# Mutating a minibinder against DNA polymerase III subunit chi

The target was DNA polymerase III subunit chi from Gammaproteobacteria.

Target sequence: MTRVDFYILPEDNTISPLLYTARLVEKAFRRGHEIYVHTGSEDQTQQLSDSLWQRPESILAHSTGNLDAQQTIHVSHHGEPGQHGDVMINLAGVIPPFFSRFERVAEIVPGKPESRSQSRDNFRYYKERGYALKTHNI

Starting binder sequence: MMSEKELEEELERLAEEFFREYDRRVGERGASSATKQEILREGYFEKREKYPELIPELNRVLNEELKERLRRQ

This is the structural model for those sequences.
Amino acid sequence: MTRVDFYILPEDNTISPLLYTARLVEKAFRRGHEIYVHTGSEDQTQQLSDSLWQRPESILAHSTGNLDAQQTIHVSHHGEPGQHGDVMINLAGVIPPFFSRFERVAEIVPGKPESRSQSRDNFRYYKERGYALKTHNI
Amino acid sequence: MMSEKELEEELERLAEEFFREYDRRVGERGASSATKQEILREGYFEKREKYPELIPELNRVLNEELKERLRRQ
């Protein structure tokens, strides 16, 4: 059954959702995971892609757009995660309908209090359905 | 079908080639963090074009070698 982790970013905005997601992708990749990042727009996909390429002293090769089964890291706003079923990182906000295909879901909670309402709704959604939940204050 | 040992040996050969070219390009273009990342990206895409079926395993080997190179510095 899917395990869900909430990563709560600092209220002082010292770490953006984009920056933290790039760090989390690198960490999960180094641990041998396959990672799907669910984004909310083409612009957000491109911004994350640029950030992944710029991570120092790493080669975080990834696919975007059409789902190619050969890529260990996939970043997309189009929905279908292809063959991914290991780690999903939700950067889009709204929970995609296919989240339960994954062994782990990471929810990124923005630092700004006014931006947290979607994350509170998501937490309630998972809790009401009996998913294992953990929170991490970054 | 390539044996597990033959695959491991081929990946090591490709990684050695990758970093030999990486070192050459860093020497030519400079050692700034941004330049190094450009060179790494270029090398990755060159290997992906030539060895697309090996690239998932190769990329993990390349990243492990990057970590080891950091420790030696």

All structures and effects on binding described here were predicted by computer, and none was measured.

## Beside target I59 and E57

The first mutant carried F18L, in helix 1 of the binder, and its modelled interaction was much weaker than that of the starting design. F18 had rested against I59, a hydrophobic residue in a loop of the target. With leucine there, the binder could no longer be placed reliably. Leucine is also hydrophobic but is smaller and lacks the flat ring, so it may have filled the space between I59 and the binder's own helices less well. The starting design was kept.

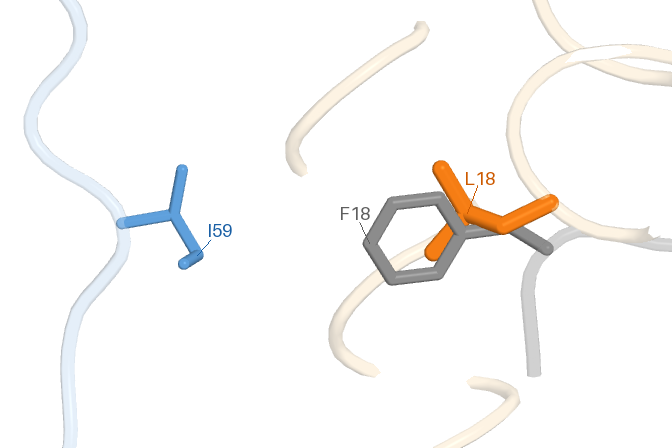
Binder mutation F18L beside target I59, with the old side chain in gray, the new one in orange and target residues in blue. These views use one predicted model apiece and draw its polar contacts as dashes; the discussion ignores those that don't recur across predictions.

L70T, near the end of binder helix 3, was expected to make a much weaker binder than the starting design. L70 had lain against target E57, and the threonine mutant had no well-defined bound position. Although glutamate ends in a charge, its side chain has a carbon stem that a leucine can cover. Threonine is shorter and partly polar, and plausibly could not do the same.

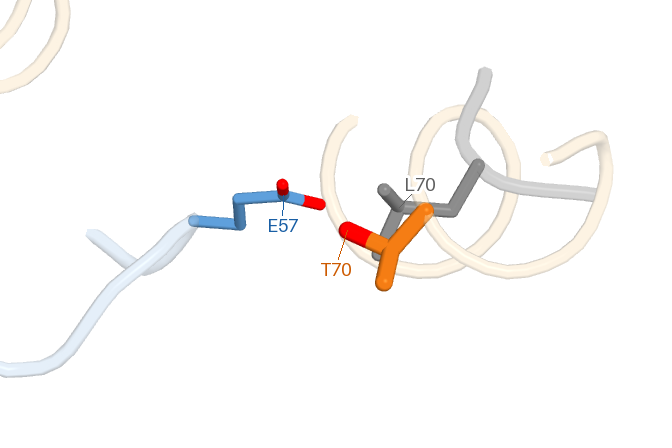
Binder mutation L70T near target E57, with the mutant superimposed on the earlier design's pose.

With L70S, the modelled interaction again became much weaker than in the starting design. The leucine's contact with target E57 gave way to an uncertain placement of the whole binder. Serine has even less nonpolar surface than threonine, which suggested that a small hydroxyl side chain was a poor substitute here. Position 70 remained leucine.

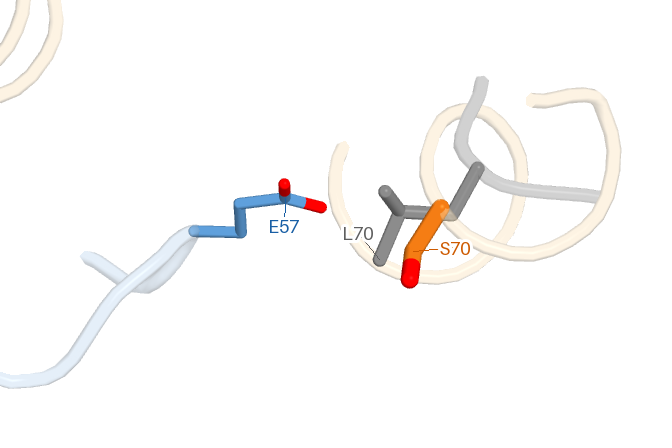
Binder mutation L70S and target E57, with the mutant overlaid on the earlier design's pose.

## Along binder helix 3

The I55M mutation made the modelled interaction much stronger than in the starting design. Neither the isoleucine nor the methionine at this helix 3 position touched the target consistently, so direct contacts did not explain the gain. Methionine is unbranched, more flexible and generally more at home in a helix, and it may have helped the binder's own packing. This mutant became the best design so far, and M55 was carried forward.

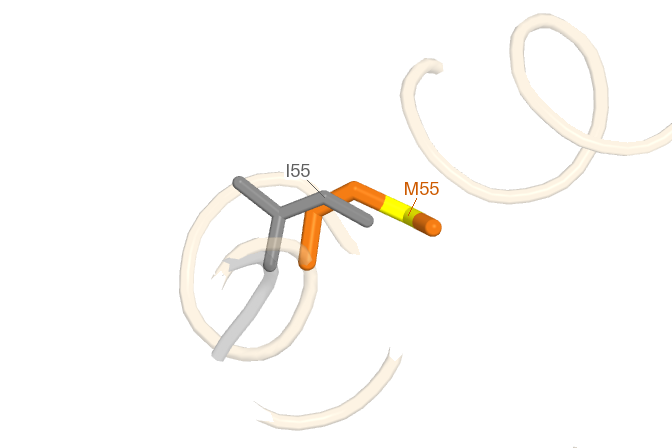
Binder mutation I55M, with no target residue near enough to be shown.

Adding L70I to that design left the modelled interaction essentially unchanged. Isoleucine lay against target E57 just as leucine had. The two have the same size and similar hydrophobicity, consistent with nonpolar bulk mattering more here than exact shape. Since isoleucine branches close to the backbone as threonine does, branching alone was unlikely to explain the L70T result, although the backgrounds differed. With nothing gained, L70 was retained.

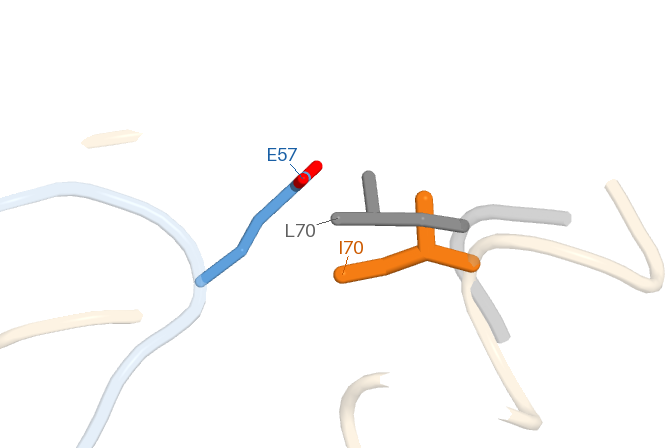
Binder mutation L70I next to target E57.

Next came P56Y in binder helix 3, and this mutant was expected to be a much weaker binder than the best design so far. The proline had made no lasting contact with the target. The tyrosine formed a hydrogen bond to E34, on a target strand, and leaned against the target's loop residues Q71 and T72. These apparently favorable contacts did not account for the loss, a reminder that touching more of a target need not improve the complex as a whole. The mutation was not kept.

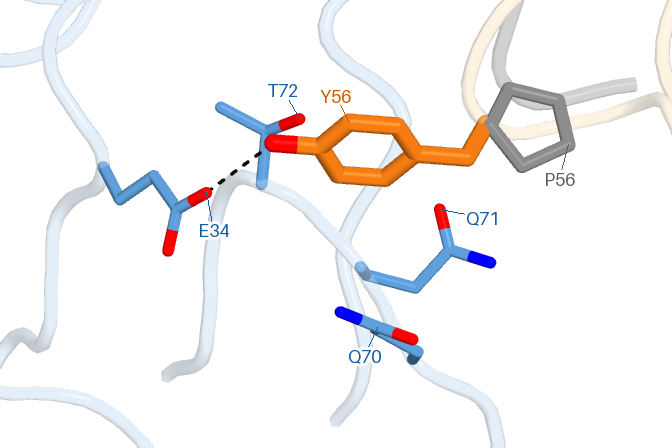
Binder mutation P56Y with target E34, Q70, Q71 and T72.

## Binder helix 2 against target W53 and I59

L40I and R41K were introduced together in helix 2, and the modelled interaction became stronger than with I55M alone. Binder I40 sat against target I59 as L40 had, and binder K41 lay on target W53 as R41 had. Lysine and arginine both offer a long carbon chain and a positive tip, a combination suited to the face of a tryptophan ring.

Elsewhere, binder F18, Y44 and L62 lost their contacts with target I59. The two conservative changes may therefore have shifted how the binder sat on the loop, but the contacts gave no clear reason for the gain, and neither mutation could be credited separately. Both joined M55 in the best design so far.

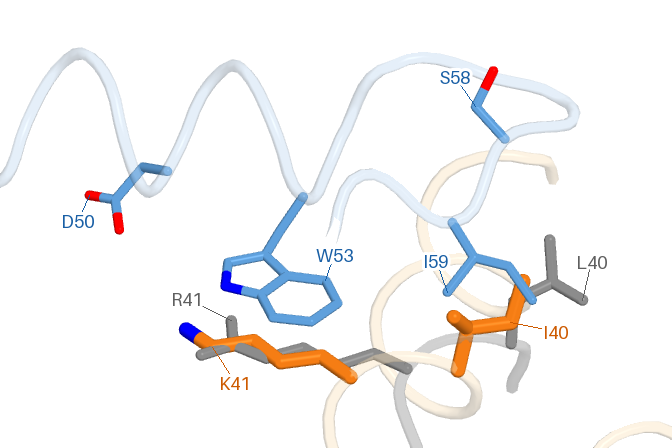
Binder mutations L40I and R41K with target D50, W53, S58 and I59.

Changing the new lysine by K41I made the modelled interaction much weaker. K41 had covered part of target W53, whereas the isoleucine mutant found no dependable position on the target. Both arginine and lysine had been accommodated here, so length, flexibility or positive charge probably mattered more than hydrophobicity alone. Charge could also suit the nearby target D50, though no salt bridge was seen. K41 stayed.

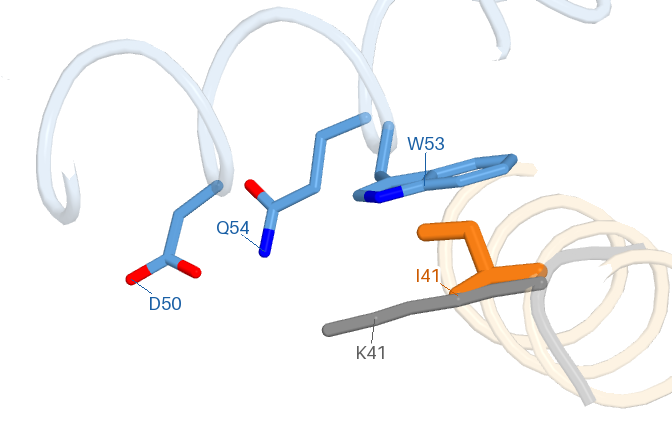
Binder mutation K41I near target D50, W53 and Q54, with the mutant superimposed on the earlier design's pose.

## Around the target loop from E57 to A61

The L66F mutant, altered in binder helix 3, was expected to bind much more weakly than the best design so far. L66 had fitted against target E57, S58 and I59, and with phenylalanine the arrangement of the complex became uncertain. The larger, rigid ring may have crowded a stretch of loop that leucine already matched closely. The leucine was kept.

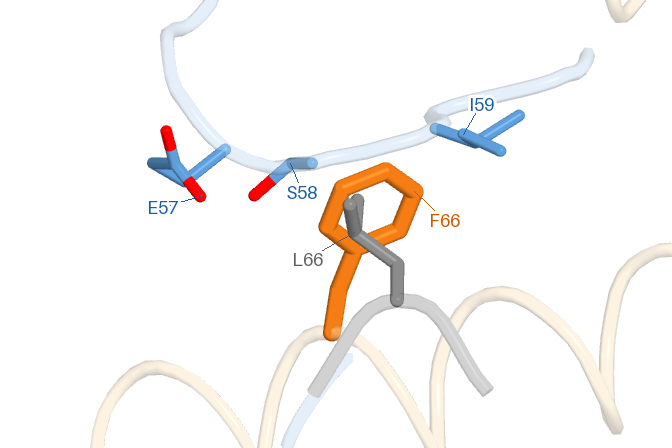
Binder mutation L66F facing target E57, S58 and I59.

Combining Y44A in helix 2 with N63A in helix 3 left the modelled interaction much weaker. In the best design so far, binder Y44 lay against target W53 and A61 and formed a hydrogen bond to Q71. Binder N63 touched target F29 and I59 and was hydrogen-bonded to the I59 backbone. Alanines can supply neither that surface nor those side-chain hydrogen bonds, and no convincing complex was predicted. How much of the loss belonged to each mutation could not be told, and both were discarded.

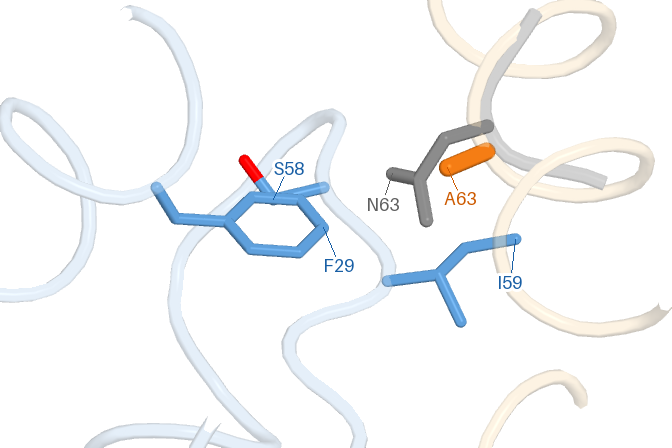
The N63A mutation of the Y44A/N63A binder near target F29, S58 and I59, overlaid on the earlier design's pose.

## Binder helix 2 near target L67 and D68

R48L was expected to give a much weaker binder than the best design so far. Binder R48 had only grazed target L67 and D68, yet the leucine mutant had no settled placement. So light a contact did not readily explain so large a change. The arginine may have offered a useful positive charge near D68, or it may have supported the binder's own structure.

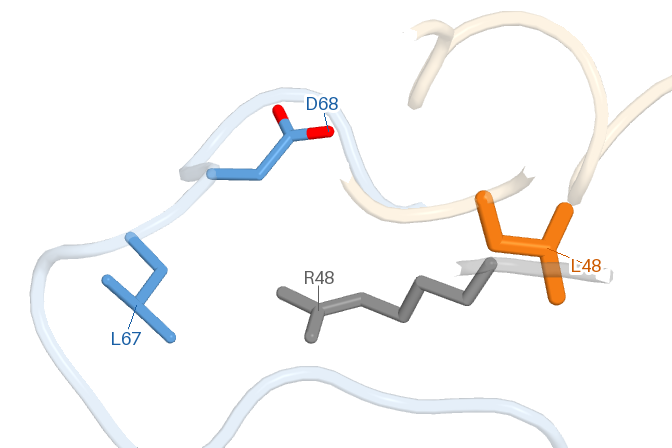
Binder mutation R48L near target L67 and D68, with the mutant superimposed on the earlier design's pose.

The modelled interaction also became much weaker with R48I. In place of the arginine's marginal contact with target L67 and D68, there was again no trustworthy bound arrangement. Isoleucine, like leucine, is shorter than arginine and uncharged, and the nearness of the hydrophobic L67 was apparently not enough to favor either. R48 remained.

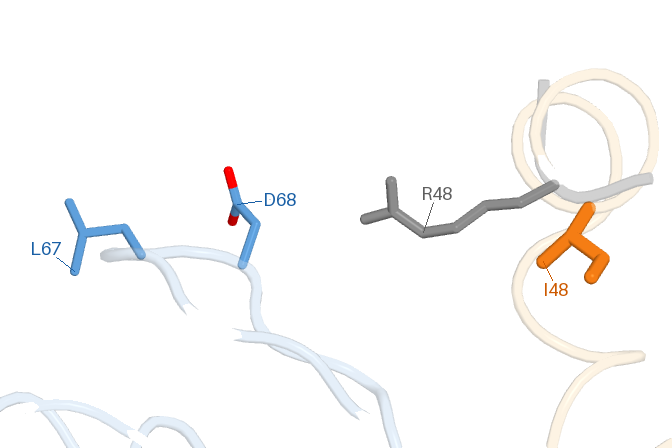
Binder mutation R48I with target L67 and D68.

A mutant pairing K41R with R48S showed a much weaker modelled interaction than the best design so far. Binder K41 had rested on target W53 and R48 had skimmed L67 and D68, but with both changed the binder's position was unclear. Arginine at 41 had been tolerated in earlier designs, while the other replacements of R48 had fared badly, so suspicion fell on R48S. This remained an inference, because R41 had not been tested alone alongside I40. Neither mutation was carried forward.

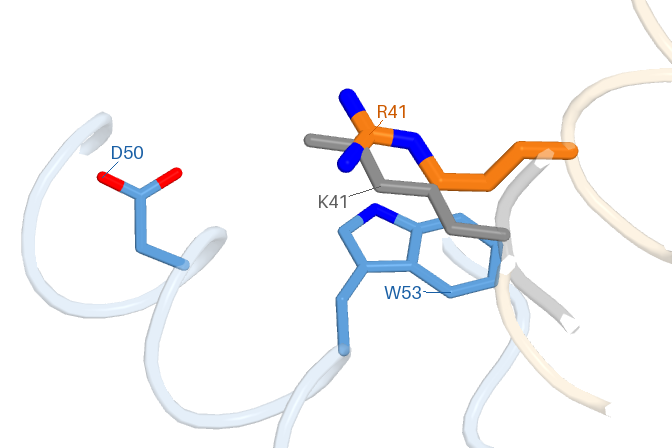
The K41R mutation of the K41R/R48S binder beside target D50 and W53.

## The target-facing side of binder helix 3

With N59S in the binder, the modelled interaction became much weaker. In the starting design this asparagine had formed a hydrogen bond to the backbone of target I59, but in the best design so far it only brushed target F29, I59 and A61. The serine mutant could not be positioned with any certainty. The faint contacts did not explain the size of the loss, though serine may have been too short to fill the same space. Binder N59 was retained.

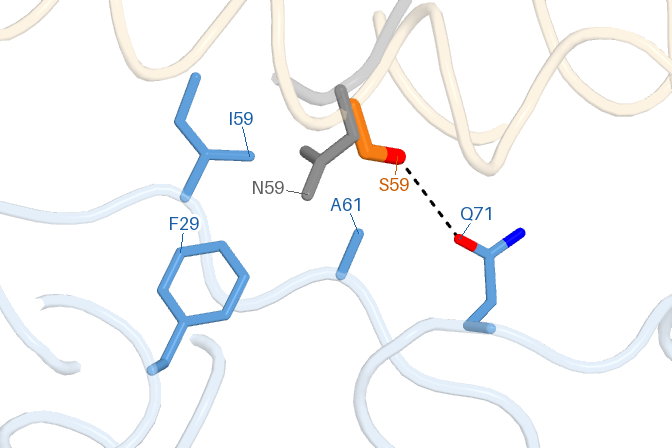
Binder mutation N59S among target F29, I59, A61 and Q71.

N63Q was expected to yield a much weaker binder than the best design so far. Binder N63 had nestled against target F29 and I59 while hydrogen-bonding to the I59 backbone, and the glutamine mutant lacked a reliable binding mode. Glutamine carries the same amide on a chain longer by one carbon. A backbone partner has little freedom to adjust, so the extra length probably put the amide out of position. The asparagine stayed.

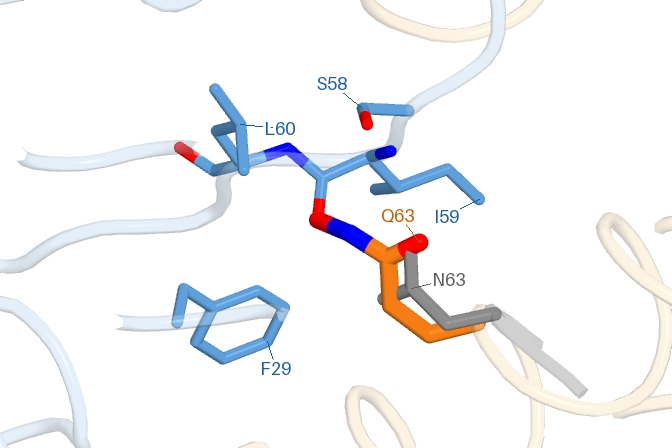
Binder mutation N63Q with target F29, S58, I59 and L60.

L70Q made the modelled interaction weaker than that of the best design so far. The glutamine still lay against target E57, as the leucine had. Its length may have preserved a contact that threonine and serine were too short to make, while its polar end offered less nonpolar surface than leucine or isoleucine. That reading fitted all the replacements at this position, though they were made in different backgrounds. L70 was kept.

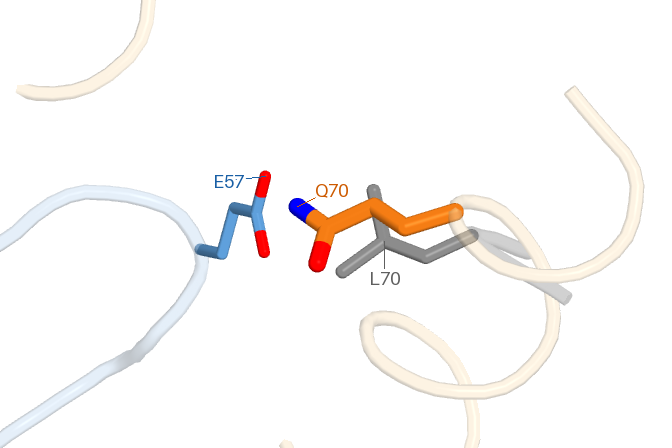
Binder mutation L70Q against target E57.

The binder mutation P56Y was then made in the design carrying I40, K41 and M55, and the modelled interaction became stronger. The proline had been only lightly in contact with target Q70 and Q71. As before, the tyrosine formed a hydrogen bond to target E34 and lay against Q71 and T72, its ring providing a broad surface and its hydroxyl suiting the carboxylate. In addition, the backbone of binder M55 gained a hydrogen bond to target Q71.

The same mutation had been strongly unfavorable before L40I and R41K were present. Those changes may have seated the binder so that it could accommodate the tyrosine and bring helix 3 up to Q71. Y56 was kept.

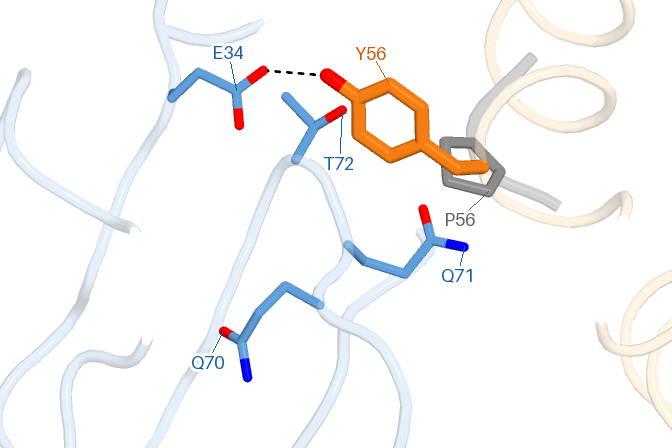
Binder mutation P56Y in the design containing I40 and K41, with target E34, Q70, Q71 and T72.

## The resulting complex

The best design overall carried L40I, R41K, I55M and P56Y. It was expected to be a much stronger binder than the starting design, and its interface was predicted with confidence.

Final binder sequence: MMSEKELEEELERLAEEFFREYDRRVGERGASSATKQEIIKEGYFEKREKYPELMYELNRVLNEELKERLRRQ

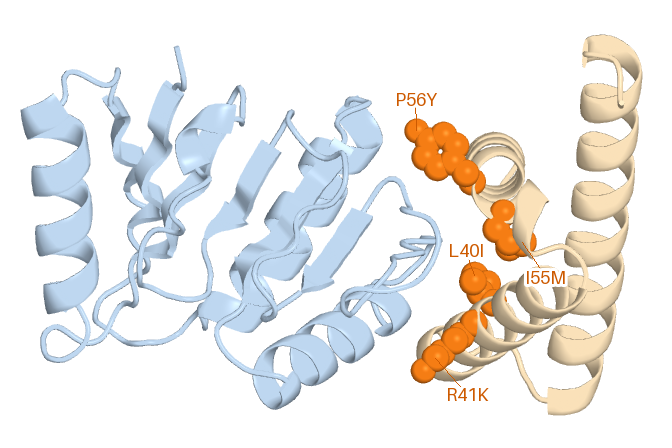
The final complex, with the target in pale blue, the binder in pale orange and the side chains that differ from the start as orange spheres.

## What the target wants from a binder

The predictions favored a close fit around the target loop containing I59. In the final design, binder F18, back in contact, joined I40 and L66 in covering that residue with hydrophobic side chains. Binder N63 touched target F29 and hydrogen-bonded to the I59 backbone, a role that seemed to need a short amide. Binder Q37 hydrogen-bonded to the backbone of target W53, R55, E57 and S58 and appeared to be an anchor, although it was never mutated. Against target E57, binder position 70 did best with leucine or isoleucine.

Target W53 was covered by the aromatic binder residues Y44 and F45 and by a long, positively charged side chain at 41. The predictions also favored methionine at binder position 55 and the retention of R48 and N59, although their side chains made little contact with the target. Tyrosine at binder position 56 extended the interface to target E34, Q71 and T72, but helped only with I40 and K41 present.

The changes to avoid in the binder, according to the predictions, were leucine at 18, isoleucine at 41, aliphatic replacements at 48, serine at 59, glutamine at 63, phenylalanine at 66, polar residues at 70, and trimming Y44 and N63 together to alanine.